The target was a heavy-metal-associated domain-containing protein from Bacteroidota.

Target sequence: MAKKTFQISGLHCQHCVSKVKNAIQQFEGVNKVLISNENDMVTVEAENIPDIAVLNDLLEDLGSYKLSESS

Starting nanobody, numbered sequentially along the chain: QVQLQESGGGLVQAGGSLRLSCAASGSTDDINIMGWYRQAPGKEREFVATINSFGNPRYADSVKGRFTISRDNAKNTVYLQMNSLKPEDTAVYYCAVELLGYGSWSDEPDYWGQGTQVTVSS

All structures and effects on binding were predicted by computation, and none was measured experimentally.

The first mutant carried N56→P in CDR2 of the binder. N56 had hydrogen-bonded to the backbone of target Q25, F27 and V30, packed against V30, and bonded through its own backbone to target N31. With this mutation, binding was likely to be far poorer than for the starting design, which remained the incumbent, or best design so far. The mutant could not be placed reliably on the target. Proline has neither a side-chain amide nor a backbone NH, so it probably could not sustain these bonds.

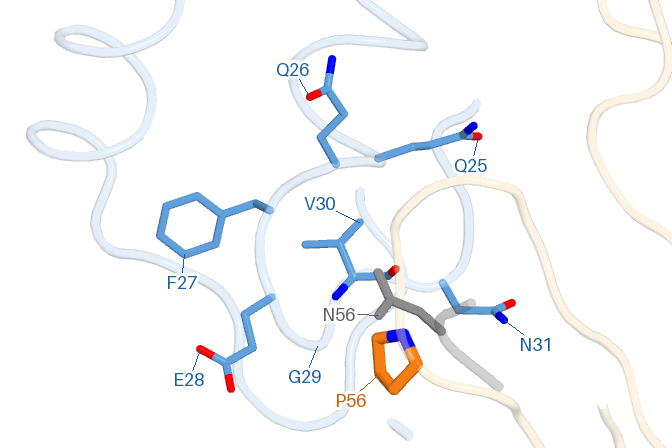
Binder N56→P, superimposed near target Q25, F27, V30 and N31, with the old side chain in gray, the new one in orange and target residues in blue. In every panel, a dashed line is a polar contact in that particular model; some don't hold up in repeat predictions, and the text doesn't count them.

Y102→S replaced a CDR3 tyrosine that had rested against target Q14. The predicted verdict was improved binding, and the mutant became the incumbent. S102 made no persistent contact with the target, and the backbone hydrogen bond from binder G101 to target K21 disappeared. These losses did not explain the gain, although a smaller residue may have let the loop settle more easily.

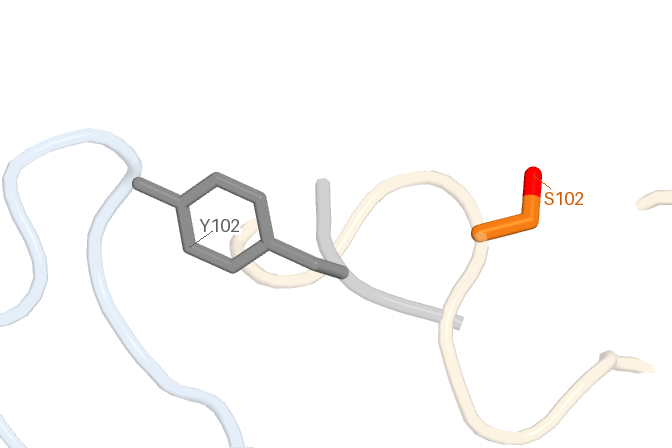
Binder Y102→S in superposition, with no target residue near enough to be drawn.

S104→N altered a CDR3 serine that had packed against target I35 and shared a backbone-to-backbone hydrogen bond with it. Predicted binding resembled that of the incumbent, which was retained. N104 only grazed target L34, I35 and N37. Elsewhere, binder I33 gained contact with target K32, while binder D107 lost contact with target L34. The gains and losses may have roughly cancelled.

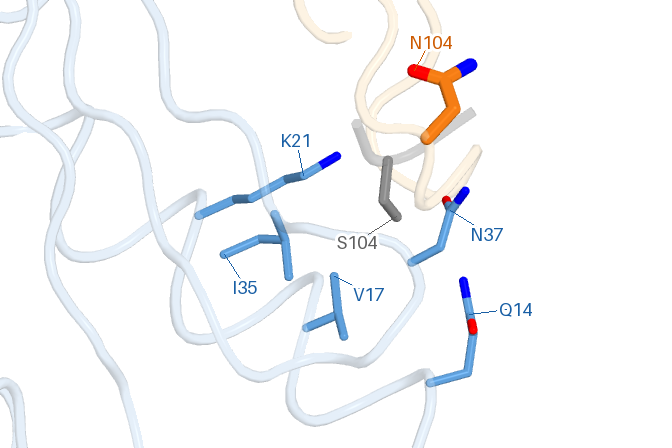
Binder S104→N beside target K21, I35 and N37.

N32→T + T50→I + N52→L changed the binder in both CDR1 and CDR2. N32 had hydrogen-bonded to target Q25, T50 to target N31, and N52 to the backbone of target Q25, V30 and N31. Modelled affinity decreased sharply relative to the incumbent, and the combination was dropped. No dependable binding mode emerged. Replacing polar side chains with isoleucine and leucine probably left target groups without hydrogen-bond partners, but this mutant alone could not apportion the loss.

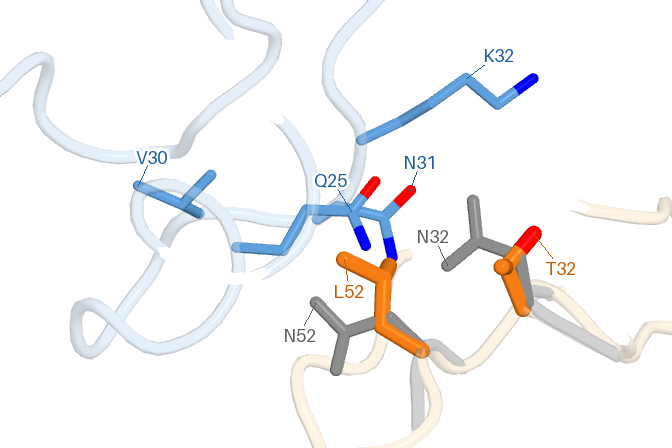
Binder N52→L and N32→T, superimposed near target Q25, V30, N31 and K32.

N52→S shortened the binder asparagine that had bonded to the main chain of target Q25, V30 and N31, while keeping the position polar. The mutation was expected to lower affinity greatly and was not kept. The position of the mutant on the target was uncertain. A serine hydroxyl is probably too short to stand in for an amide, which can donate and accept hydrogen bonds through separate atoms.

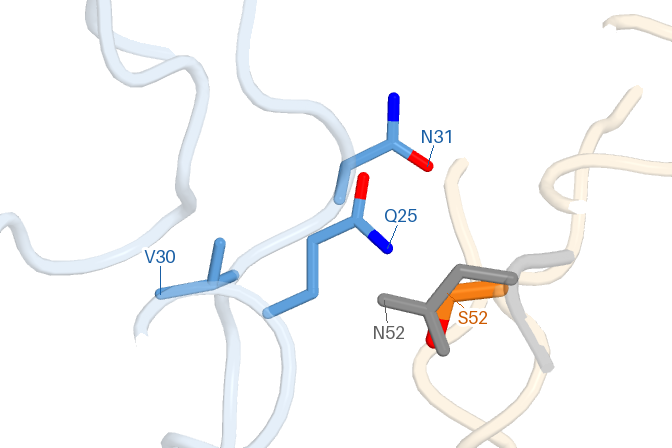
Binder N52→S beside target Q25, V30 and N31.

F54→I exchanged the CDR2 phenylalanine that had lain against N22, Q25 and Q26 on a target helix. With isoleucine there, binding was likely to be much poorer, so the incumbent stood. No well-defined complex was obtained. Hydrophobicity alone appeared insufficient: a flat ring can cover the amide-bearing side chains of this helix, whereas a shorter, branched residue presumably could not.

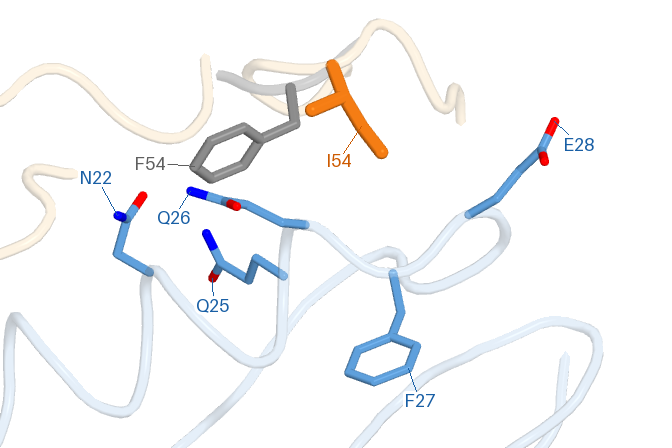
Binder F54→I beside target N22, Q25 and Q26.

N52→L was next made on its own, again replacing the binder amide that had engaged the backbone of target Q25, V30 and N31. The computed verdict was greatly reduced binding, and the mutant was set aside. It had no reliable placement on the target. Leucine is close to asparagine in size, but its side chain cannot hydrogen-bond. Together with the serine result, this suggested that the site needed both the reach and the polarity of asparagine. This mutation could also have accounted for the earlier triple mutant's loss by itself.

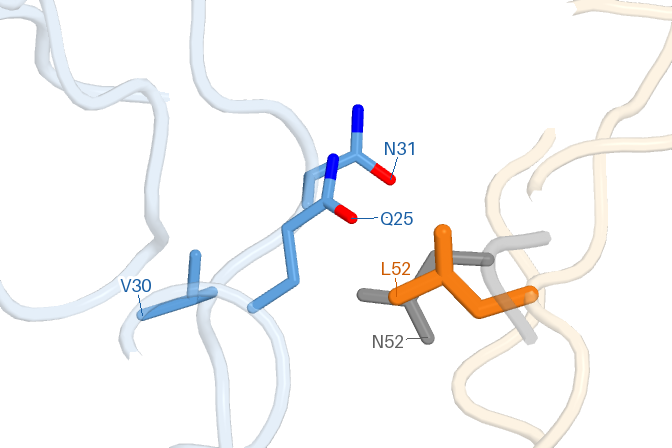
Binder N52→L beside target Q25, V30 and N31.

T50→N replaced the CDR2 threonine that had hydrogen-bonded to N31 on a target strand. Predicted binding far surpassed that of the incumbent, and this mutant took its place. N50 kept the bond to target N31. Binder I33 came to pack against target K32, while a salt bridge between binder K64 and target E47 was lost. The longer amide may have met N31 with better geometry, though the contacts did not fully account for so large a gain.

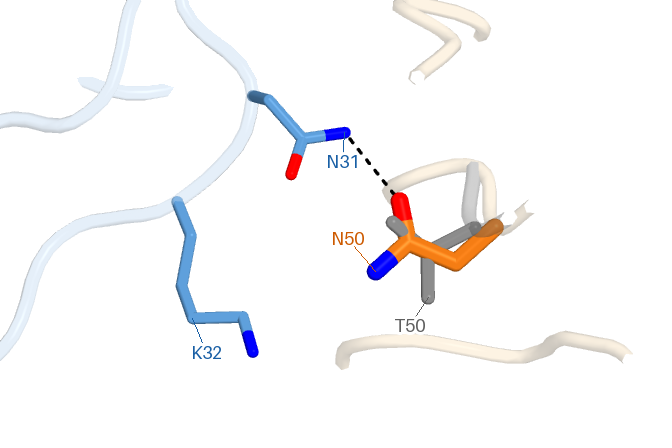
Binder T50→N beside target N31 and K32.

I51→V trimmed the neighbouring binder residue, which had made only marginal contact with target N31. Modelled affinity roughly matched that of the incumbent, and the mutation was not carried forward. V51 brushed N31 just as lightly, and binder N56 picked up packing against target V30. Exchanging one branched hydrophobic residue for another probably mattered little at a position so weakly engaged with the target.

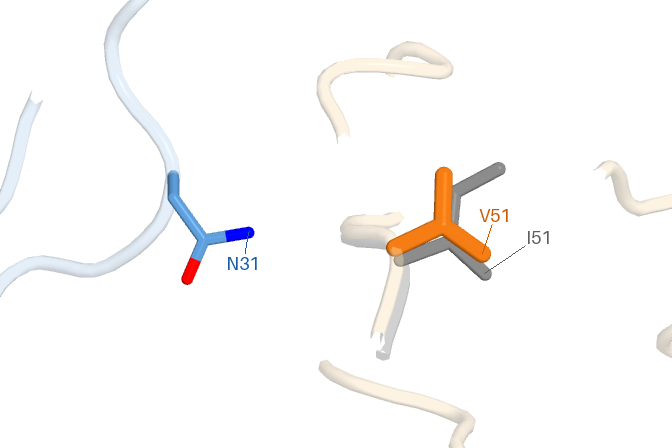
Binder I51→V beside target N31.

N56→M replaced the binder asparagine that had bonded to the backbone of target Q25, F27 and V30 and, through its own backbone, to target N31. The mutation was expected to lower affinity severely and was discarded. No trustworthy complex was found. Methionine retains the backbone NH that proline lacks, yet it too gave a large loss. The common defect was therefore probably the missing amide, which suited the exposed backbone where the target helix ran into a loop.

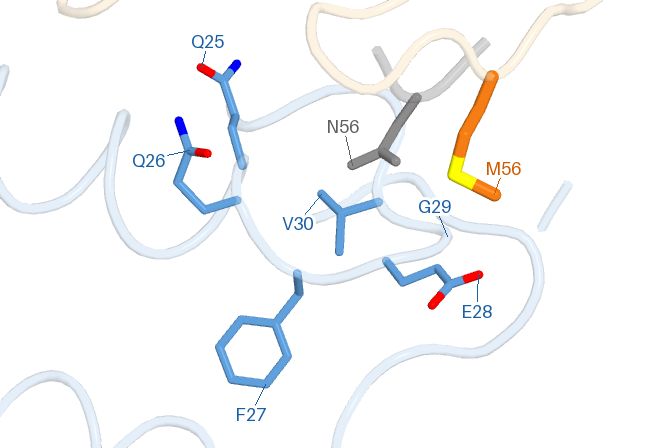
Binder N56→M beside target Q25, F27 and V30.

S104→K introduced a long, positively charged side chain into CDR3, where the serine of the current incumbent had only skimmed target L34, I35 and N37. With this mutation, binding was likely to be comparable, and serine was retained. K104 lay loosely near target K21, I35 and N37 and formed no salt bridge. Like asparagine before it, the flexible, polar lysine could probably remain largely in solvent.

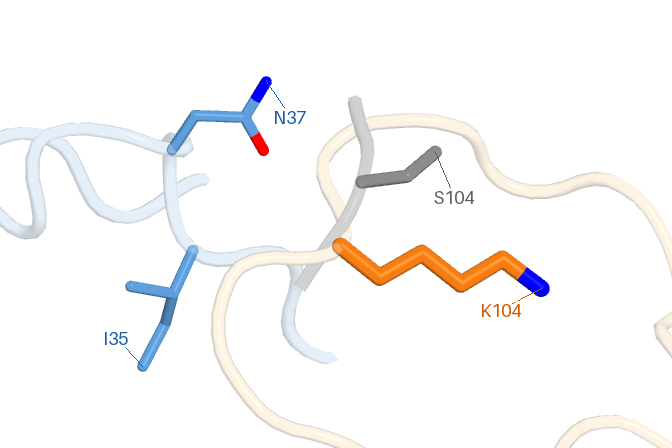
Binder S104→K beside target I35 and N37.

N50→F put an aromatic ring in place of the binder amide that had hydrogen-bonded to target N31. The predicted verdict was much reduced binding, and N50 stayed. The mutant could not be positioned on the target with confidence. Threonine and asparagine had both offered N31 a compact polar partner, whereas phenylalanine could not supply that bond and may also have crowded the interface.

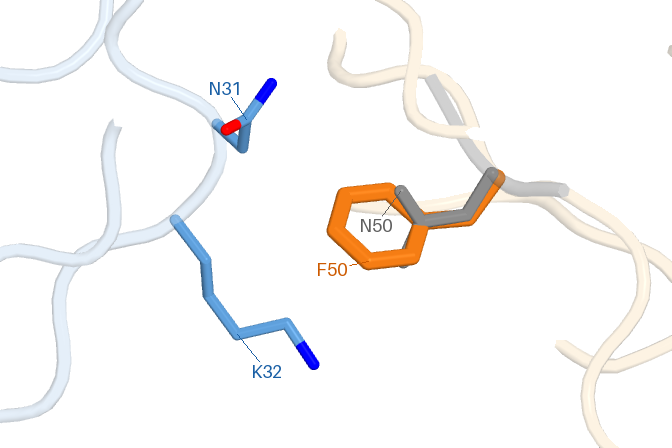
Binder N50→F beside target N31 and K32.

L100→Q changed a CDR3 leucine that had packed against S18, K21 and N22 of the target helix and bonded through its backbone to K21. Computed binding trailed that of the incumbent, so leucine was kept. Q100 preserved the backbone bond and added a hydrogen bond to N22, but the packing on the helix was gone. Binder I33 and D107 also lost their contacts with target K32 and L34, respectively. The new polar bond apparently did not make up for the lost nonpolar contact.

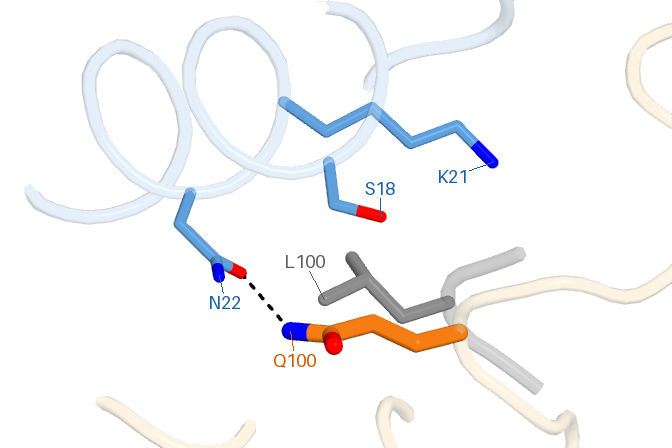
Binder L100→Q beside target S18, K21 and N22.

S102→P constrained the CDR3 backbone at a serine that had made no lasting contact with the target. Modelled affinity was about level with that of the incumbent, which was left unchanged. P102 lightly touched target Q14, V17 and K21, and the backbone of binder S104 gained a hydrogen bond to target N37. Since serine and proline fared alike and serine had outperformed tyrosine, the position seemed to favor a compact residue over any particular contact.

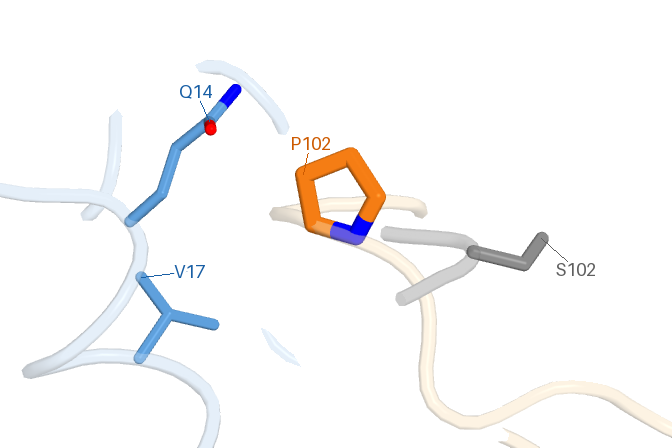
Binder S102→P, superimposed near target Q14 and V17.

G101→S + S104→N + S106→D altered CDR3 together. In the incumbent, G101 had bonded through its backbone to target Q14, S104 had grazed target L34, I35 and N37, and S106 had made no consistent contact. The combination was expected to raise affinity, and it became the new incumbent.

S101 kept the bond to Q14, N104 remained peripheral near target K21, L34 and I35, and D106 had no stable partner. The gains lay elsewhere in the loop: binder E98 packed against target K32, the backbone of binder L99 bonded to target K21, and binder G103 paired backbone to backbone with target I35. This suggested a better-seated loop. No single mutation could be credited, and S104→N alone had been neutral in an earlier background.

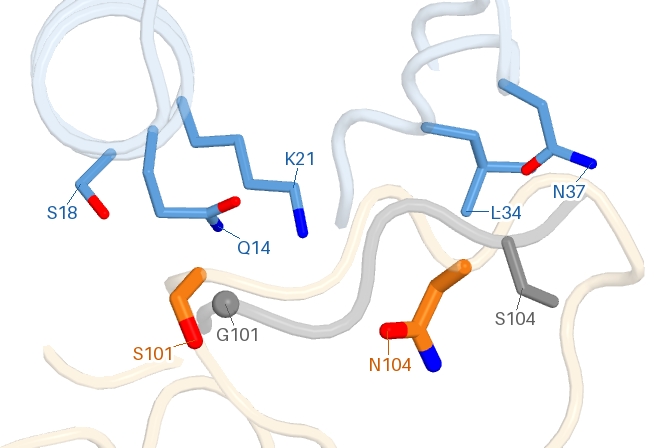
Binder S104→N and G101→S beside target Q14, S18, K21, L34 and N37.

I33→T + I51→Y + S101→D changed a residue in each CDR. Binder I33 had packed against target K32, I51 had been in slight contact with target N31, and the S101 backbone had bonded to target Q14. With these mutations, binding was likely to be far poorer, and none was adopted. The mutant had no dependable binding mode. Reduced nonpolar contact with K32, added bulk at position 51 or a new charge near Q14 could each have contributed, but their effects were not separated.

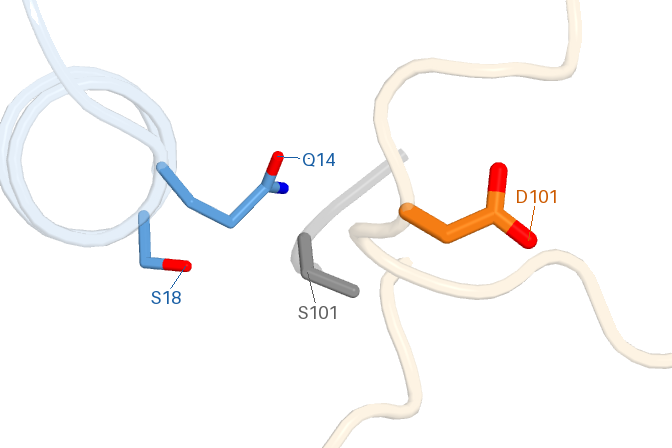
Binder S101→D, superimposed near target Q14 and S18.

N104→F placed an aromatic ring where the binder asparagine had only brushed target K21, L34 and I35. The computed verdict was reduced binding, and asparagine was retained. F104 packed against target I35, S36 and N37, but binder E98 lost its packing on target K32, and the backbone bonds from binder L99 to target K21 and from binder G103 to target I35 disappeared. Unlike the polar residues tolerated here, the ring may have made its own contacts at the cost of displacing the loop.

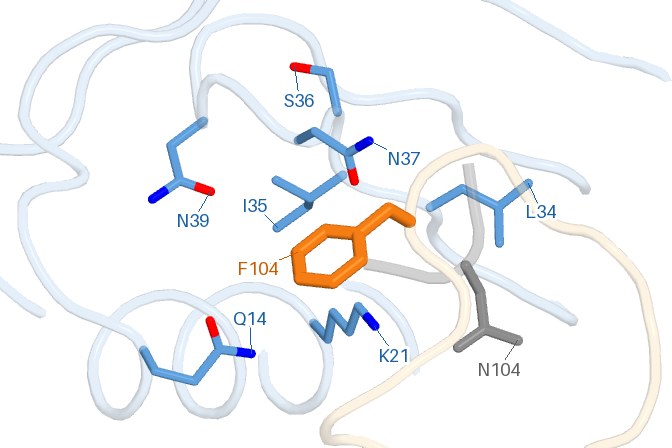
Binder N104→F beside target K21, I35, S36 and N37.

S53→G + G103→S + N104→P combined a CDR2 mutation with changes in CDR3. Binder S53 had lightly touched target N22, G103 had shared a backbone hydrogen bond with target I35, and N104 had grazed target K21, L34 and I35. Predicted binding trailed that of the incumbent, which was kept.

G53 had no persistent contact, S103 no longer bonded to I35 and merely skimmed target Q14 and N37, and P104 brushed target L34. Binder E98 and L100 lost packing on target K32 and S18, respectively, and binder L99 lost its bond to target K21. Replacing a glycine and placing proline beside it may have restricted the CDR3 backbone, although no mutation was isolated.

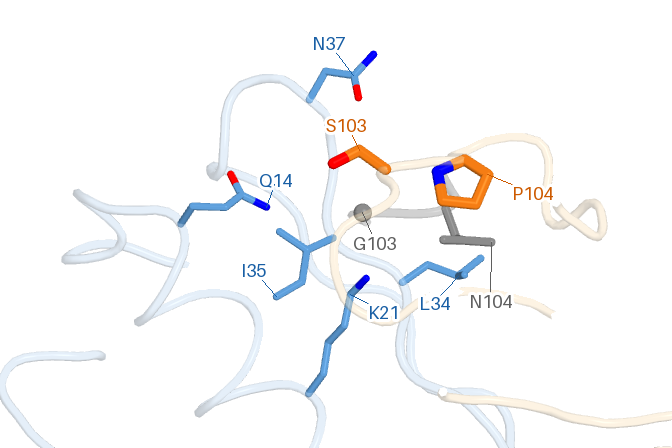
Binder G103→S and N104→P beside target Q14, K21, L34, I35 and N37.

The best design overall carried T50→N + G101→S + Y102→S + S104→N + S106→D. It was predicted to bind far better than the starting nanobody, with a confidently modelled interface.

Final sequence: QVQLQESGGGLVQAGGSLRLSCAASGSTDDINIMGWYRQAPGKEREFVANINSFGNPRYADSVKGRFTISRDNAKNTVYLQMNSLKPEDTAVYYCAVELLSSGNWDDEPDYWGQGTQVTVSS

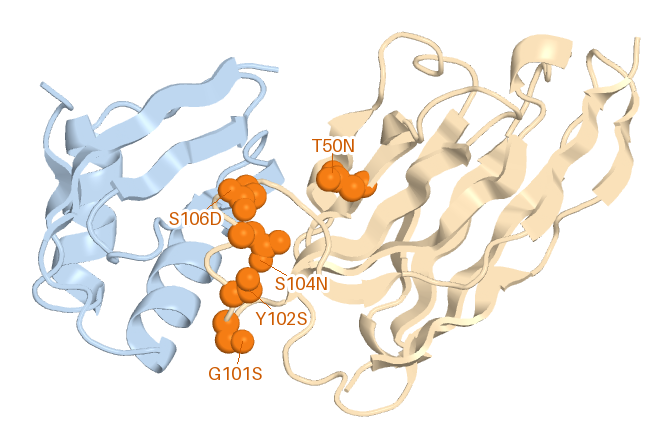
The whole final complex, with the target in pale blue, the binder in pale orange and the side chains that differ from the start as orange spheres.

For this target, the predictions favored a binder with precise polar contacts in CDR2. Asparagine was preferred at binder position 50, facing target N31, and at 52 and 56, facing the target backbone from Q25 to N31. Binder position 54 favored an aromatic ring over target N22, Q25 and Q26, and position 100 favored leucine over glutamine against the same helix. The rest of CDR3 did best with a compact residue at 102, a polar one at 104, and a shape that allowed backbone bonds to target Q14, K21 and I35.

Other binder residues contributed to the final model but were never varied individually. N32 bonded to target Q25, I33 packed against target K32, and W105 covered target L34 to S36 and M41 to T43. Salt bridges joined binder R58 to target E45, binder E98 to target K32, and binder D107 to target K3 and K32, although D107 also lay near the like-charged target E45.

The predictions argued against nonpolar replacements at binder positions 50, 52 and 56, against shortening N52 or removing the ring of F54, and against bulky aromatics at 102 and 104. They also disfavored adding a local contact at the expense of the packing and backbone bonds that held CDR3 against the target.